Client: A helical phenylalanine offers its backbone to the binder at this site on bacterial ribonuclease VapC.

The target is: MSAPAGPLDALGRVVVDASVAIKWFVPEIHAAAARRLLREGLTLLAPDLIWAEVANALWRKWREQELPAEAVEGILDDFRRYPLHITSGESLYDVAWPVAQGSGRTFYDSLYLALAMSNGCPMVTADLRFYNAIKDTPWGRYCLWVEDVP

The starting minibinder, 89 residues long, is: MPRIMYYFLKPKVLDADGNPVKVQAFLRIEEDDDGRIVKATVVVIDENGNRVASASIDEILDADEVYTFTVDVTADDDGTITATLSVTQ

This is the structural model for those sequences.
């Protein structure tokens, strides 16, 4: 068994956030990069918050007339078929709270970092403001920009 | 795992009198693990959010080819919406 080289961990695991998951289904900038994560041999992790965040992002697209309601419903149905390994956000609170305090990121954002840290693997994000806020901090070693995934 | 993409469309539809008919549409493309297109579906939705037409192509299309999907949406004299979906290379 060979371990992956570069920024992925030896077991081929990554945490994904809502900014990545949305791009699996809509042809926005960085969608091709996000879809490269849908490959054999890579385990996709997320906190349970991801369901609410994806649903809210799609709800906003519907409110702003970017997607009709039936498309939102279809995306939510299709997303449930993707093999995400979900971790309870409650189990992450003790790690996430110091991250939020130290990084200045919201508690919601800090749950993704907490999961990555707890698993010793990176998270991948397509949220440039989040990425730029943490890339030069001690937490940046746990975060990959979506276009930088090999 | 499937790879599924949604393309939002705003077709321009006129009734028999030349008046605009407000509809939205989306095209759902499903690929298998090998990159073949295994299903393409267009759905047309009226201004009340109801599906008023749909069409699909279920034949398998080869991976690593470029395809053009053409969606045609028309309204008849009775206000019935019809959609067609075709594919070419």
């Amino acid at each position: 068994m060979s371990a992956p080289a570069g920024p992925l961990d030896a077991l081929g695991r990554v945490v994904v956030d809502a900014s990545v998951a949305i791009k699996w289904f809509v042809p926005e900038i960085h969608a091709a990069a996000a879809r490269r994560l849908l490959r054999e041999g890579l385990t996709l992790l997320a906190p349970d918050l991801i369901w609410a965040e994806v649903a809210n992002a799609l709800w906003r697209k519907w409110r702003e007339q970017e997607l009709p309601a039936e498309a939102v419903e279809g995306i939510l149905d299709d997303f449930r078929r993707y093999p995400l390994h979900i971790t309870s956000g409650e189990s992450l609170y003790d790690v996430a709270w110091p991250v939020a305090q130290g990084s200045g990121r919201t508690f919601y954002d800090s749950l993704y970092l907490a999961l990555a840290m707890s698993n010793g693997c990176p998270m991948v994000t397509a949220d440039l403001r989040f990425y730029n806020a943490i890339k030069d901090t001690p937490w940046g070693r746990y975060c990959l920009w979506v276009e930088d995934v090999p | 795992m499937p790879r599924i993409m949604y393309y939002f469309l705003k077709p321009k539809v006129l009734d028999a009198d030349g008046n605009p008919v407000k509809v939205q549409a989306f095209l759902r493309i499903e690929e298998d693990d090998d990159g073949r297109i295994v299903k393409a579906t267009v759905v047309v939705i009226d201004e009340n959010g109801n599906r008023v037409a749909s069409a699909s192509i279920d034949e398998i299309l080869d991976a690593d080819e470029v395809y053009t999907f053409t969606v045609d949406v028309t309204a008849d004299d009775d206000g019935t919406i019809t959609a067609t979906l075709s594919v070419t290379q």

How do they meet?

Consultant: That residue, target Phe25, shares a backbone hydrogen bond with Tyr6 in the binder's first strand. Further along, binder Arg28, Glu31 and Arg51 form salt bridges with target Asp78, Arg35 and Glu70, respectively. All structures and outcomes here are computed, not measured. Each variant builds on the incumbent, the best design so far, and is compared with it.

Client: What do R3E and I45Y do?

Consultant: The variant is predicted to bind far worse. In strand 1, Arg3 hydrogen-bonds to the backbone of target Leu38, which Glu3 only grazes. In strand 3, Tyr45 meets target Pro68 as isoleucine does. Binder Tyr6 and Tyr7 also lose some contacts, but neither mutation can be blamed alone.

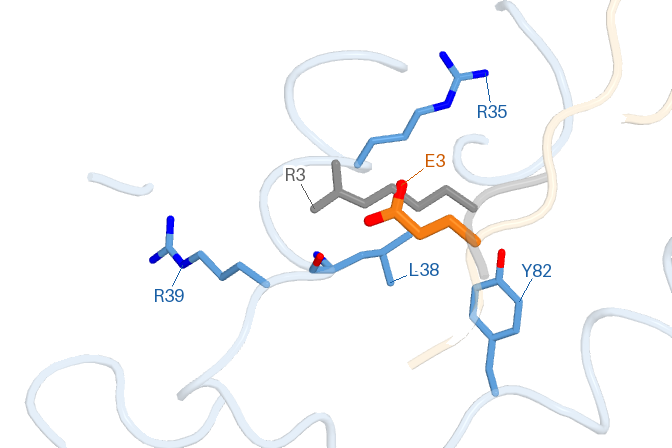
R3E is shown with the old side chain gray, the new one orange, and target Arg35, Leu38, Arg39 and Tyr82 blue. Throughout, dashed lines are the polar contacts of just the one model drawn; the text goes by what most predictions agree on, which may be fewer bonds.

Client: And F8H?

Consultant: This is predicted to bind better and becomes the incumbent. Phe8, in strand 1, rests against target Glu66 and Pro68. Histidine keeps both, adds Leu67 and hydrogen-bonds to the Glu66 backbone, while binder Gln24 reaches Pro68. A ring that can also hydrogen-bond probably suits this loop's exposed backbone.

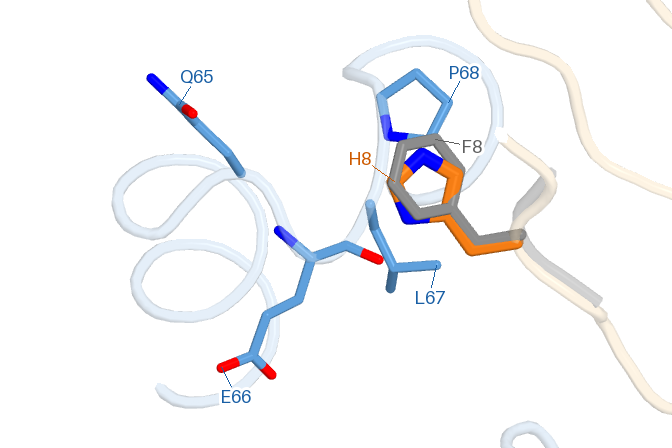
F8H is shown beside target Gln65, Glu66, Leu67 and Pro68.

Client: What about M1F, I4P, N19D and V38T?

Consultant: By the model, this variant is more likely to bind, and all four carry forward. At the binder's tip, Phe1 adds target Tyr82 to methionine's contacts with Leu38 and Pro83. Pro4 stays against target Phe25 and Asp78, but the backbone bonding of this stretch shifts from target Tyr82 to Arg35. Positions 19 and 38 of the binder make no steady contact. An aromatic ring plausibly suits the hydrophobic patch, though no mutation is isolated.

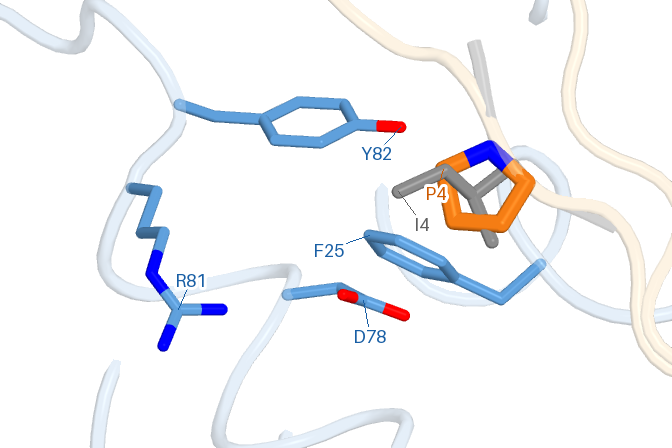
I4P is shown with target Phe25, Asp78, Arg81 and Tyr82.

Client: How do F1M, E31R, K39R and I45V fare?

Consultant: They are predicted to bind worse, so the incumbent stays. Met1 gives up target Leu38, and Arg31, in strand 2, replaces the salt bridge to target Arg35 with a glancing contact. Val45 still meets target Pro68, and binder position 39 stays off the interface. Each mutation's share is unknown.

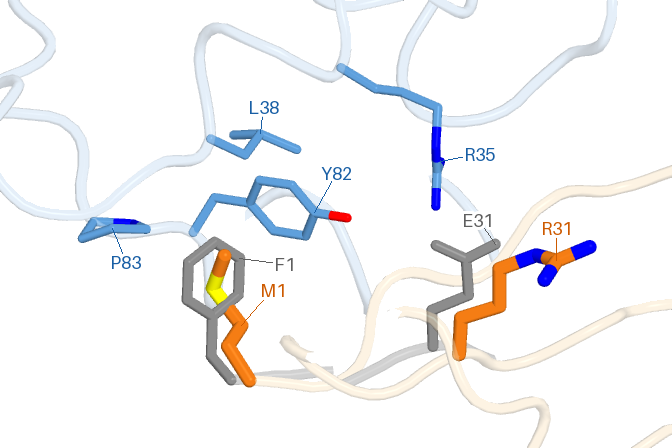
F1M and E31R appear with target Arg35, Leu38, Tyr82 and Pro83.

Client: And F1Y, Y7L, R28N and I45A?

Consultant: That variant is far less likely to bind, by the model, and is dropped. It has no reliable placement, so its contacts cannot be read. The original residues engage the target's Leu38 patch, Pro27, Asp78 and Pro68, respectively, and disturbing them together may be too much.

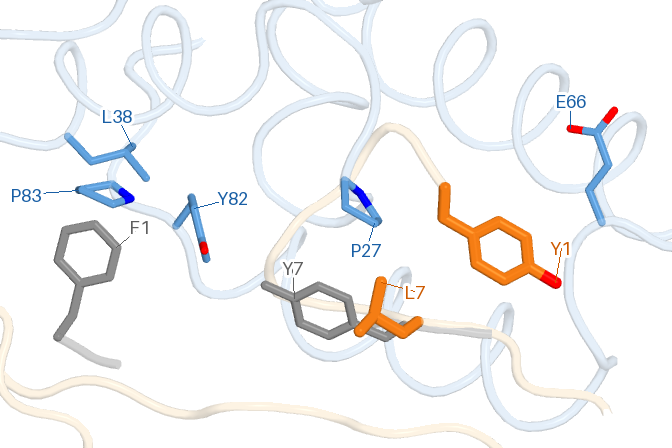
F1Y and Y7L are laid onto the earlier design's pose, with target Pro27, Leu38, Glu66, Tyr82 and Pro83.

Client: What comes of A25G with I60T?

Consultant: The pair is predicted to bind better and joins the incumbent. In strand 2, Ala25 has no steady contact and Gly25 merely brushes target Pro68. Binder loop position 60 stays clear either way. The contacts do not explain this gain.

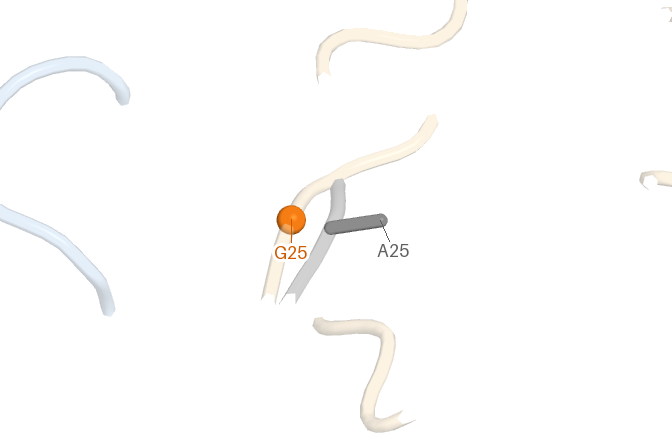
A25G is shown with no target residue close enough to draw.

Client: R3K with H8N?

Consultant: Predicted binding is about the same, and the incumbent stays. Lys3 remains against target Leu38 but loses the hydrogen bond to it. Asn8 loses target Pro68 yet keeps the bond to the Glu66 backbone. Retaining a positive charge and a hydrogen-bond donor may be enough.

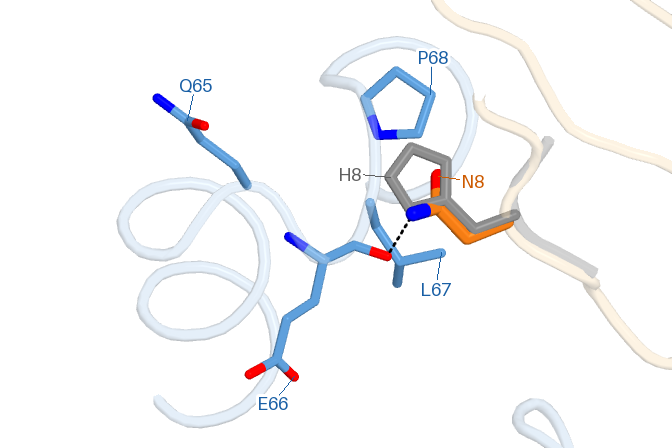
H8N appears beside target Gln65, Glu66, Leu67 and Pro68.

Client: How about Y7M and V43Y?

Consultant: This variant is predicted to bind far worse and is set aside. Tyr7 lies against target Pro27, which methionine hardly reaches. In strand 3, Tyr43 only skims target Glu70, as valine does, and binder Ile45 loses target Pro68. Aromatic rings stack well on proline, so losing one may contribute, as may the added bulk at 43.

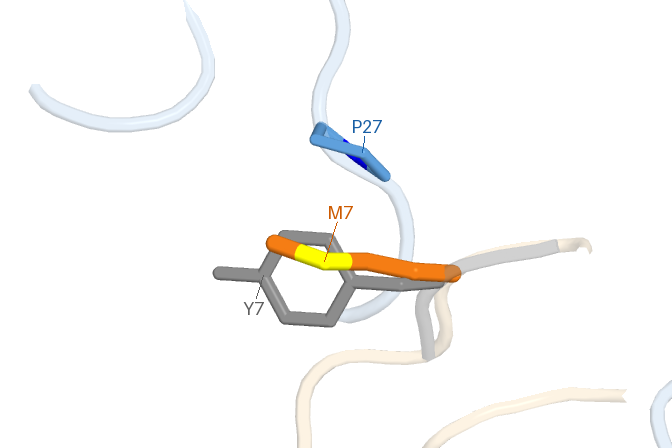
Y7M is shown with target Pro27.

Client: What does E31Y do alone?

Consultant: The variant is about as likely to bind, by the model, so Glu31 stays. Tyrosine loses the salt bridge and only brushes target Arg35, suggesting that this bridge contributes little.

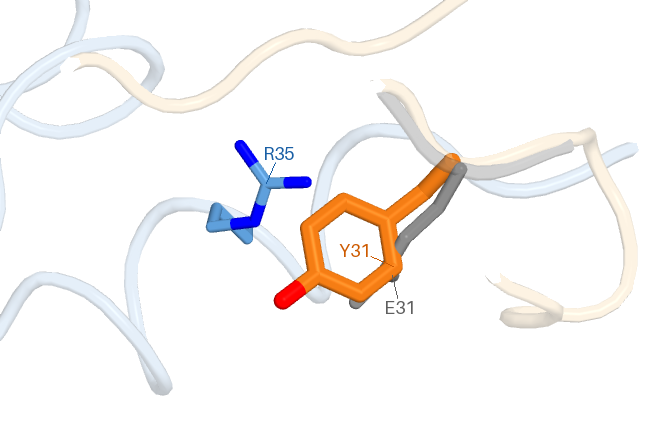
E31Y is shown with target Arg35.

Client: And F26I?

Consultant: It is predicted to bind worse, so Phe26 remains in strand 2. Isoleucine keeps the ring's contacts with target Glu70 and Ala71 and adds Pro68. However, binder Gln24 and Ile45 lose Pro68, and His8 no longer nestles against target Glu66. The flat ring may hold its neighbours in place better than a branched chain.

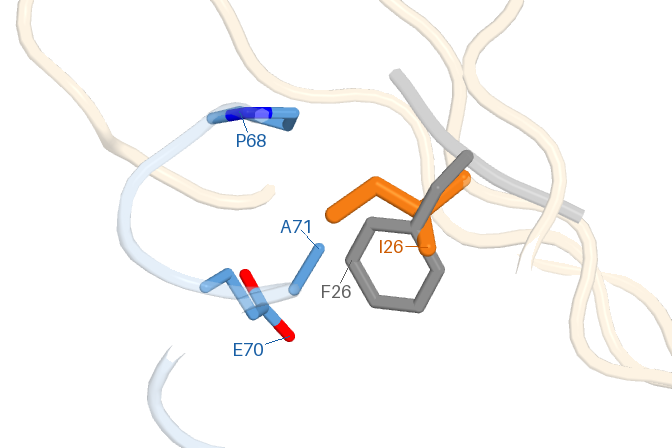
F26I appears with target Pro68, Glu70 and Ala71.

Client: What about F1W, R3W, F26V and R51E?

Consultant: Binding is far less likely, by the model, and none is kept. Trp1 shifts from target Leu38 toward Arg81, Trp3 loses the hydrogen bond to Leu38, and Val26 loses target Glu70. In a binder loop, Glu51 puts a negative charge beside Glu70 where arginine forms a salt bridge. Repulsion is one plausible cause among several.

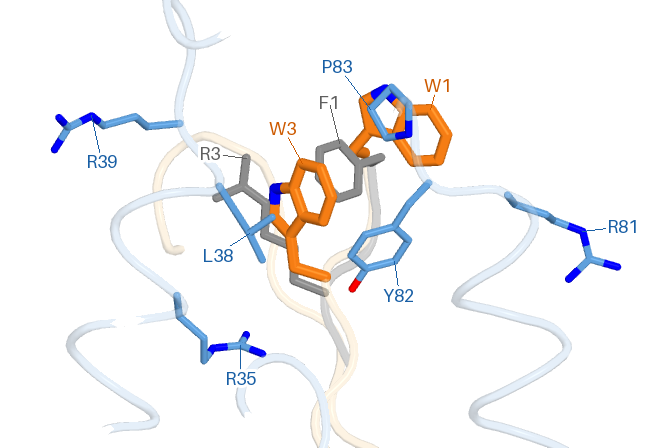
R3W and F1W appear with target Arg35, Leu38, Arg39, Arg81, Tyr82 and Pro83.

Client: R3M with G25W?

Consultant: The pair is predicted to bind far worse and is dropped. Met3 spreads over target Trp24, Phe25, Leu38 and Tyr82 but lacks arginine's side-chain hydrogen bond, and binder Phe1 loses Leu38. Binder Trp25 finds no steady contact, although Lys10 gains target Gln65. Extra contacts need not help, and tryptophan may strain the fold where glycine sits.

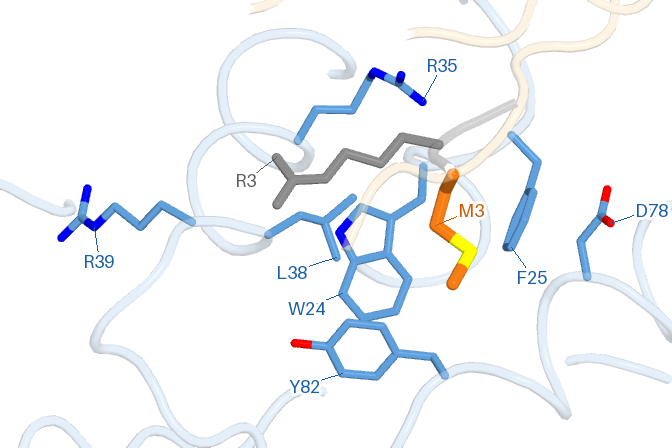
R3M is shown with target Trp24, Phe25, Arg35, Leu38, Arg39, Asp78 and Tyr82.

Client: How do R3W, Y7I, F26M and R28K compare?

Consultant: They leave the design far less likely to bind, by the model, and the incumbent stands. Trp3 again lacks the bond to target Leu38, while binder Phe1 loses Leu38 and Pro83. Lys28, in strand 2, scarcely reaches target Asp78. Ile7 and Met26 keep their predecessors' partners. The damage may be shared.

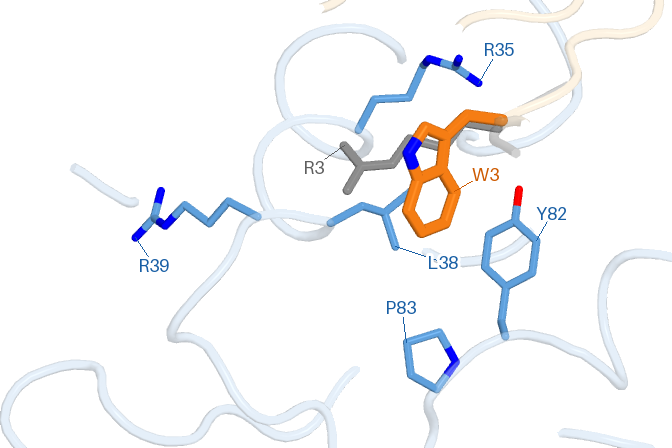
R3W appears with target Arg35, Leu38, Arg39, Tyr82 and Pro83.

Client: And R28M alone?

Consultant: It is predicted to bind worse, so Arg28 stays. Methionine loses the salt bridge to target Asp78, and binder Tyr6 loses its bond to the backbone of target Gly74. The bridge seems worth having, even though it places arginine near the like-charged target Arg81.

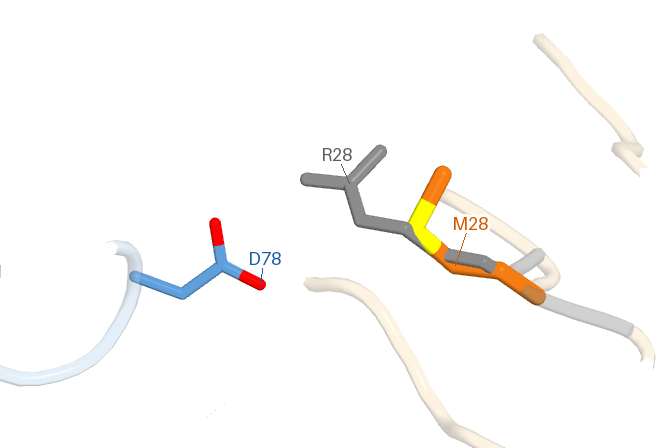
R28M is shown with target Asp78.

Client: What happens with R3Q, Q24L, F26W and D33Q?

Consultant: The result is predicted to bind far worse and is discarded. Gln3 loses the hydrogen bond to target Leu38, and Leu24 leaves target Pro68, which Trp26 now touches. In a binder loop, Gln33 removes a like-charge pairing with target Glu40, but any relief appears outweighed.

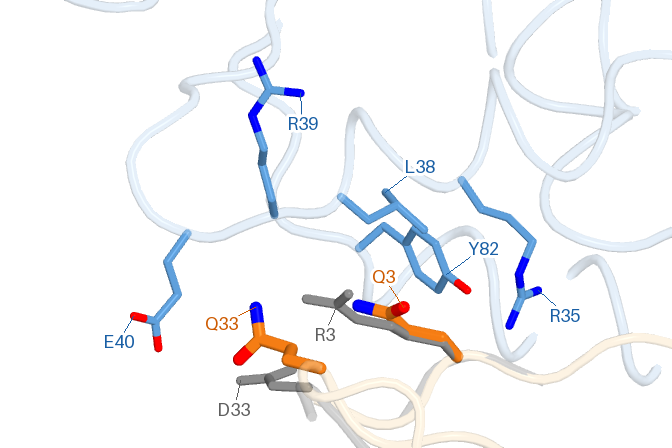
R3Q and D33Q appear with target Arg35, Leu38, Arg39, Glu40 and Tyr82.

Client: P4I with E65Q?

Consultant: Predicted binding is essentially unchanged, and neither is adopted. Ile4 keeps proline's contacts and restores a backbone bond to target Tyr82, while binder Arg3 loses its bond to target Arg35. Binder position 65 has no steady contact. Proline therefore seems dispensable at position 4.

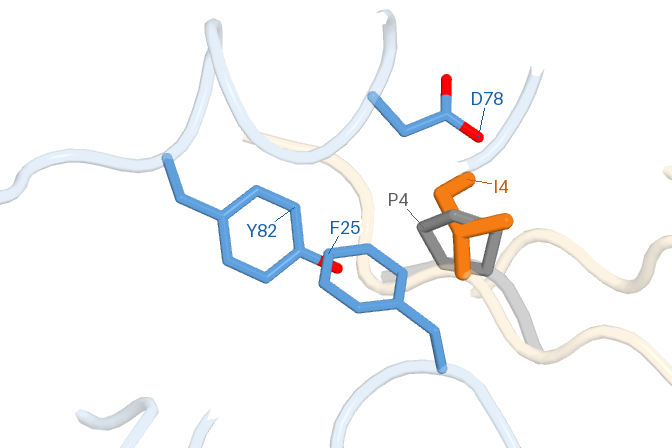
P4I is shown with target Phe25, Asp78 and Tyr82.

Client: What about F1L, P4R, M5D and Y6F?

Consultant: By the model, this variant is far less likely to bind, and it is dropped. Its position on the target is uncertain. In the incumbent, Met5 covers target Phe25, Val26, Pro27 and Arg35, while Tyr6 hydrogen-bonds to target Gly74 and Asp78. Charges on a largely hydrophobic surface and the missing hydroxyl could both matter.

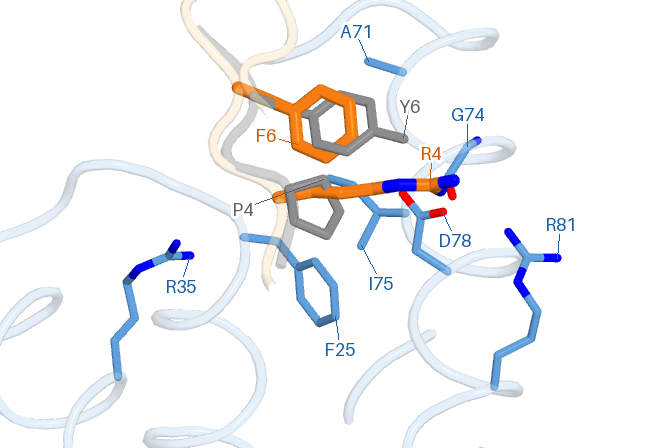
Y6F and P4R are laid onto the earlier design's pose, with target Phe25, Arg35, Ala71, Gly74, Ile75, Asp78 and Arg81.

Client: And R3K, H8R, F26W and R28K?

Consultant: This is predicted to bind far worse, leaving the incumbent in place. Arg8 loses target Leu67 and Pro68 and moves its hydrogen bond from Glu66 to Gln65. Trp26 adds Pro68, and Lys28 keeps the salt bridge. Lys3 loses its bond to target Leu38, which binder Phe1 also leaves. Since R3K is tolerated alongside H8N, the other mutations are likelier causes, though none is isolated.

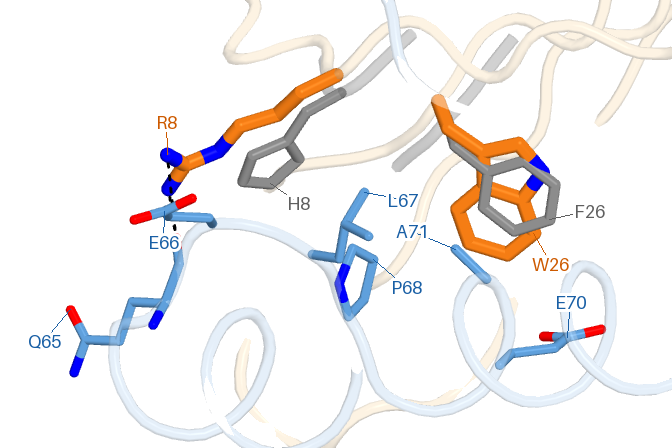
H8R and F26W appear with target Gln65, Glu66, Leu67, Pro68, Glu70 and Ala71.

Client: Which design is best overall?

Consultant: The one carrying M1F, I4P, F8H, N19D, A25G, V38T and I60T. It is predicted to bind far better than the start, with a confidently modelled interface.

Its sequence is: FPRPMYYHLKPKVLDADGDPVKVQGFLRIEEDDDGRITKATVVVIDENGNRVASASIDETLDADEVYTFTVDVTADDDGTITATLSVTQ

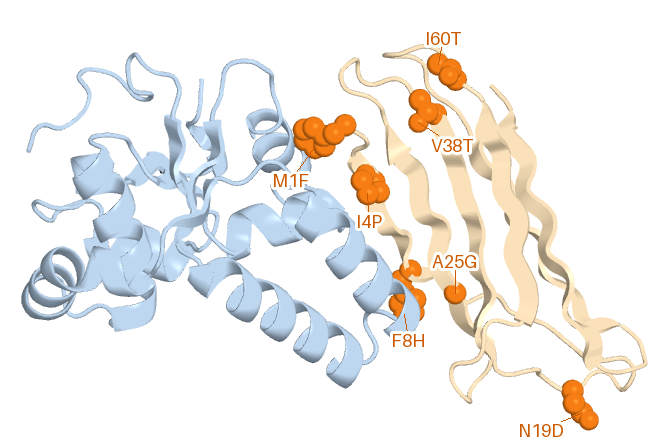
The whole final complex shows the target pale blue, the binder pale orange, and side chains that differ from the start as orange spheres.

Client: So what does this target want from a binder?

Consultant: The predictions favor an interface carried by strand 1. Binder Phe1 covers the target's Leu38, Tyr82 and Pro83 patch, and proline or isoleucine serves at position 4. Hydrophobic Met5 and aromatic Tyr6 and Tyr7 lie along target Phe25 to Pro27, although the evidence for them comes from combined mutations. Binder position 3 appears to suit arginine or lysine, and position 8 a compact hydrogen-bond donor, histidine or perhaps asparagine, facing the backbone of target Glu66.

In strand 2, single mutations support Phe26 against target Glu70 and Ala71, and Arg28 opposite Asp78, while the bridge from binder Glu31 looks optional. The predictions also favor keeping binder position 25 small and Arg51 facing target Glu70. With less certainty about individual causes, they argue against neutral or acidic residues at position 3, charges at 4 and 5, tryptophan at 26, and changing several anchoring residues at once.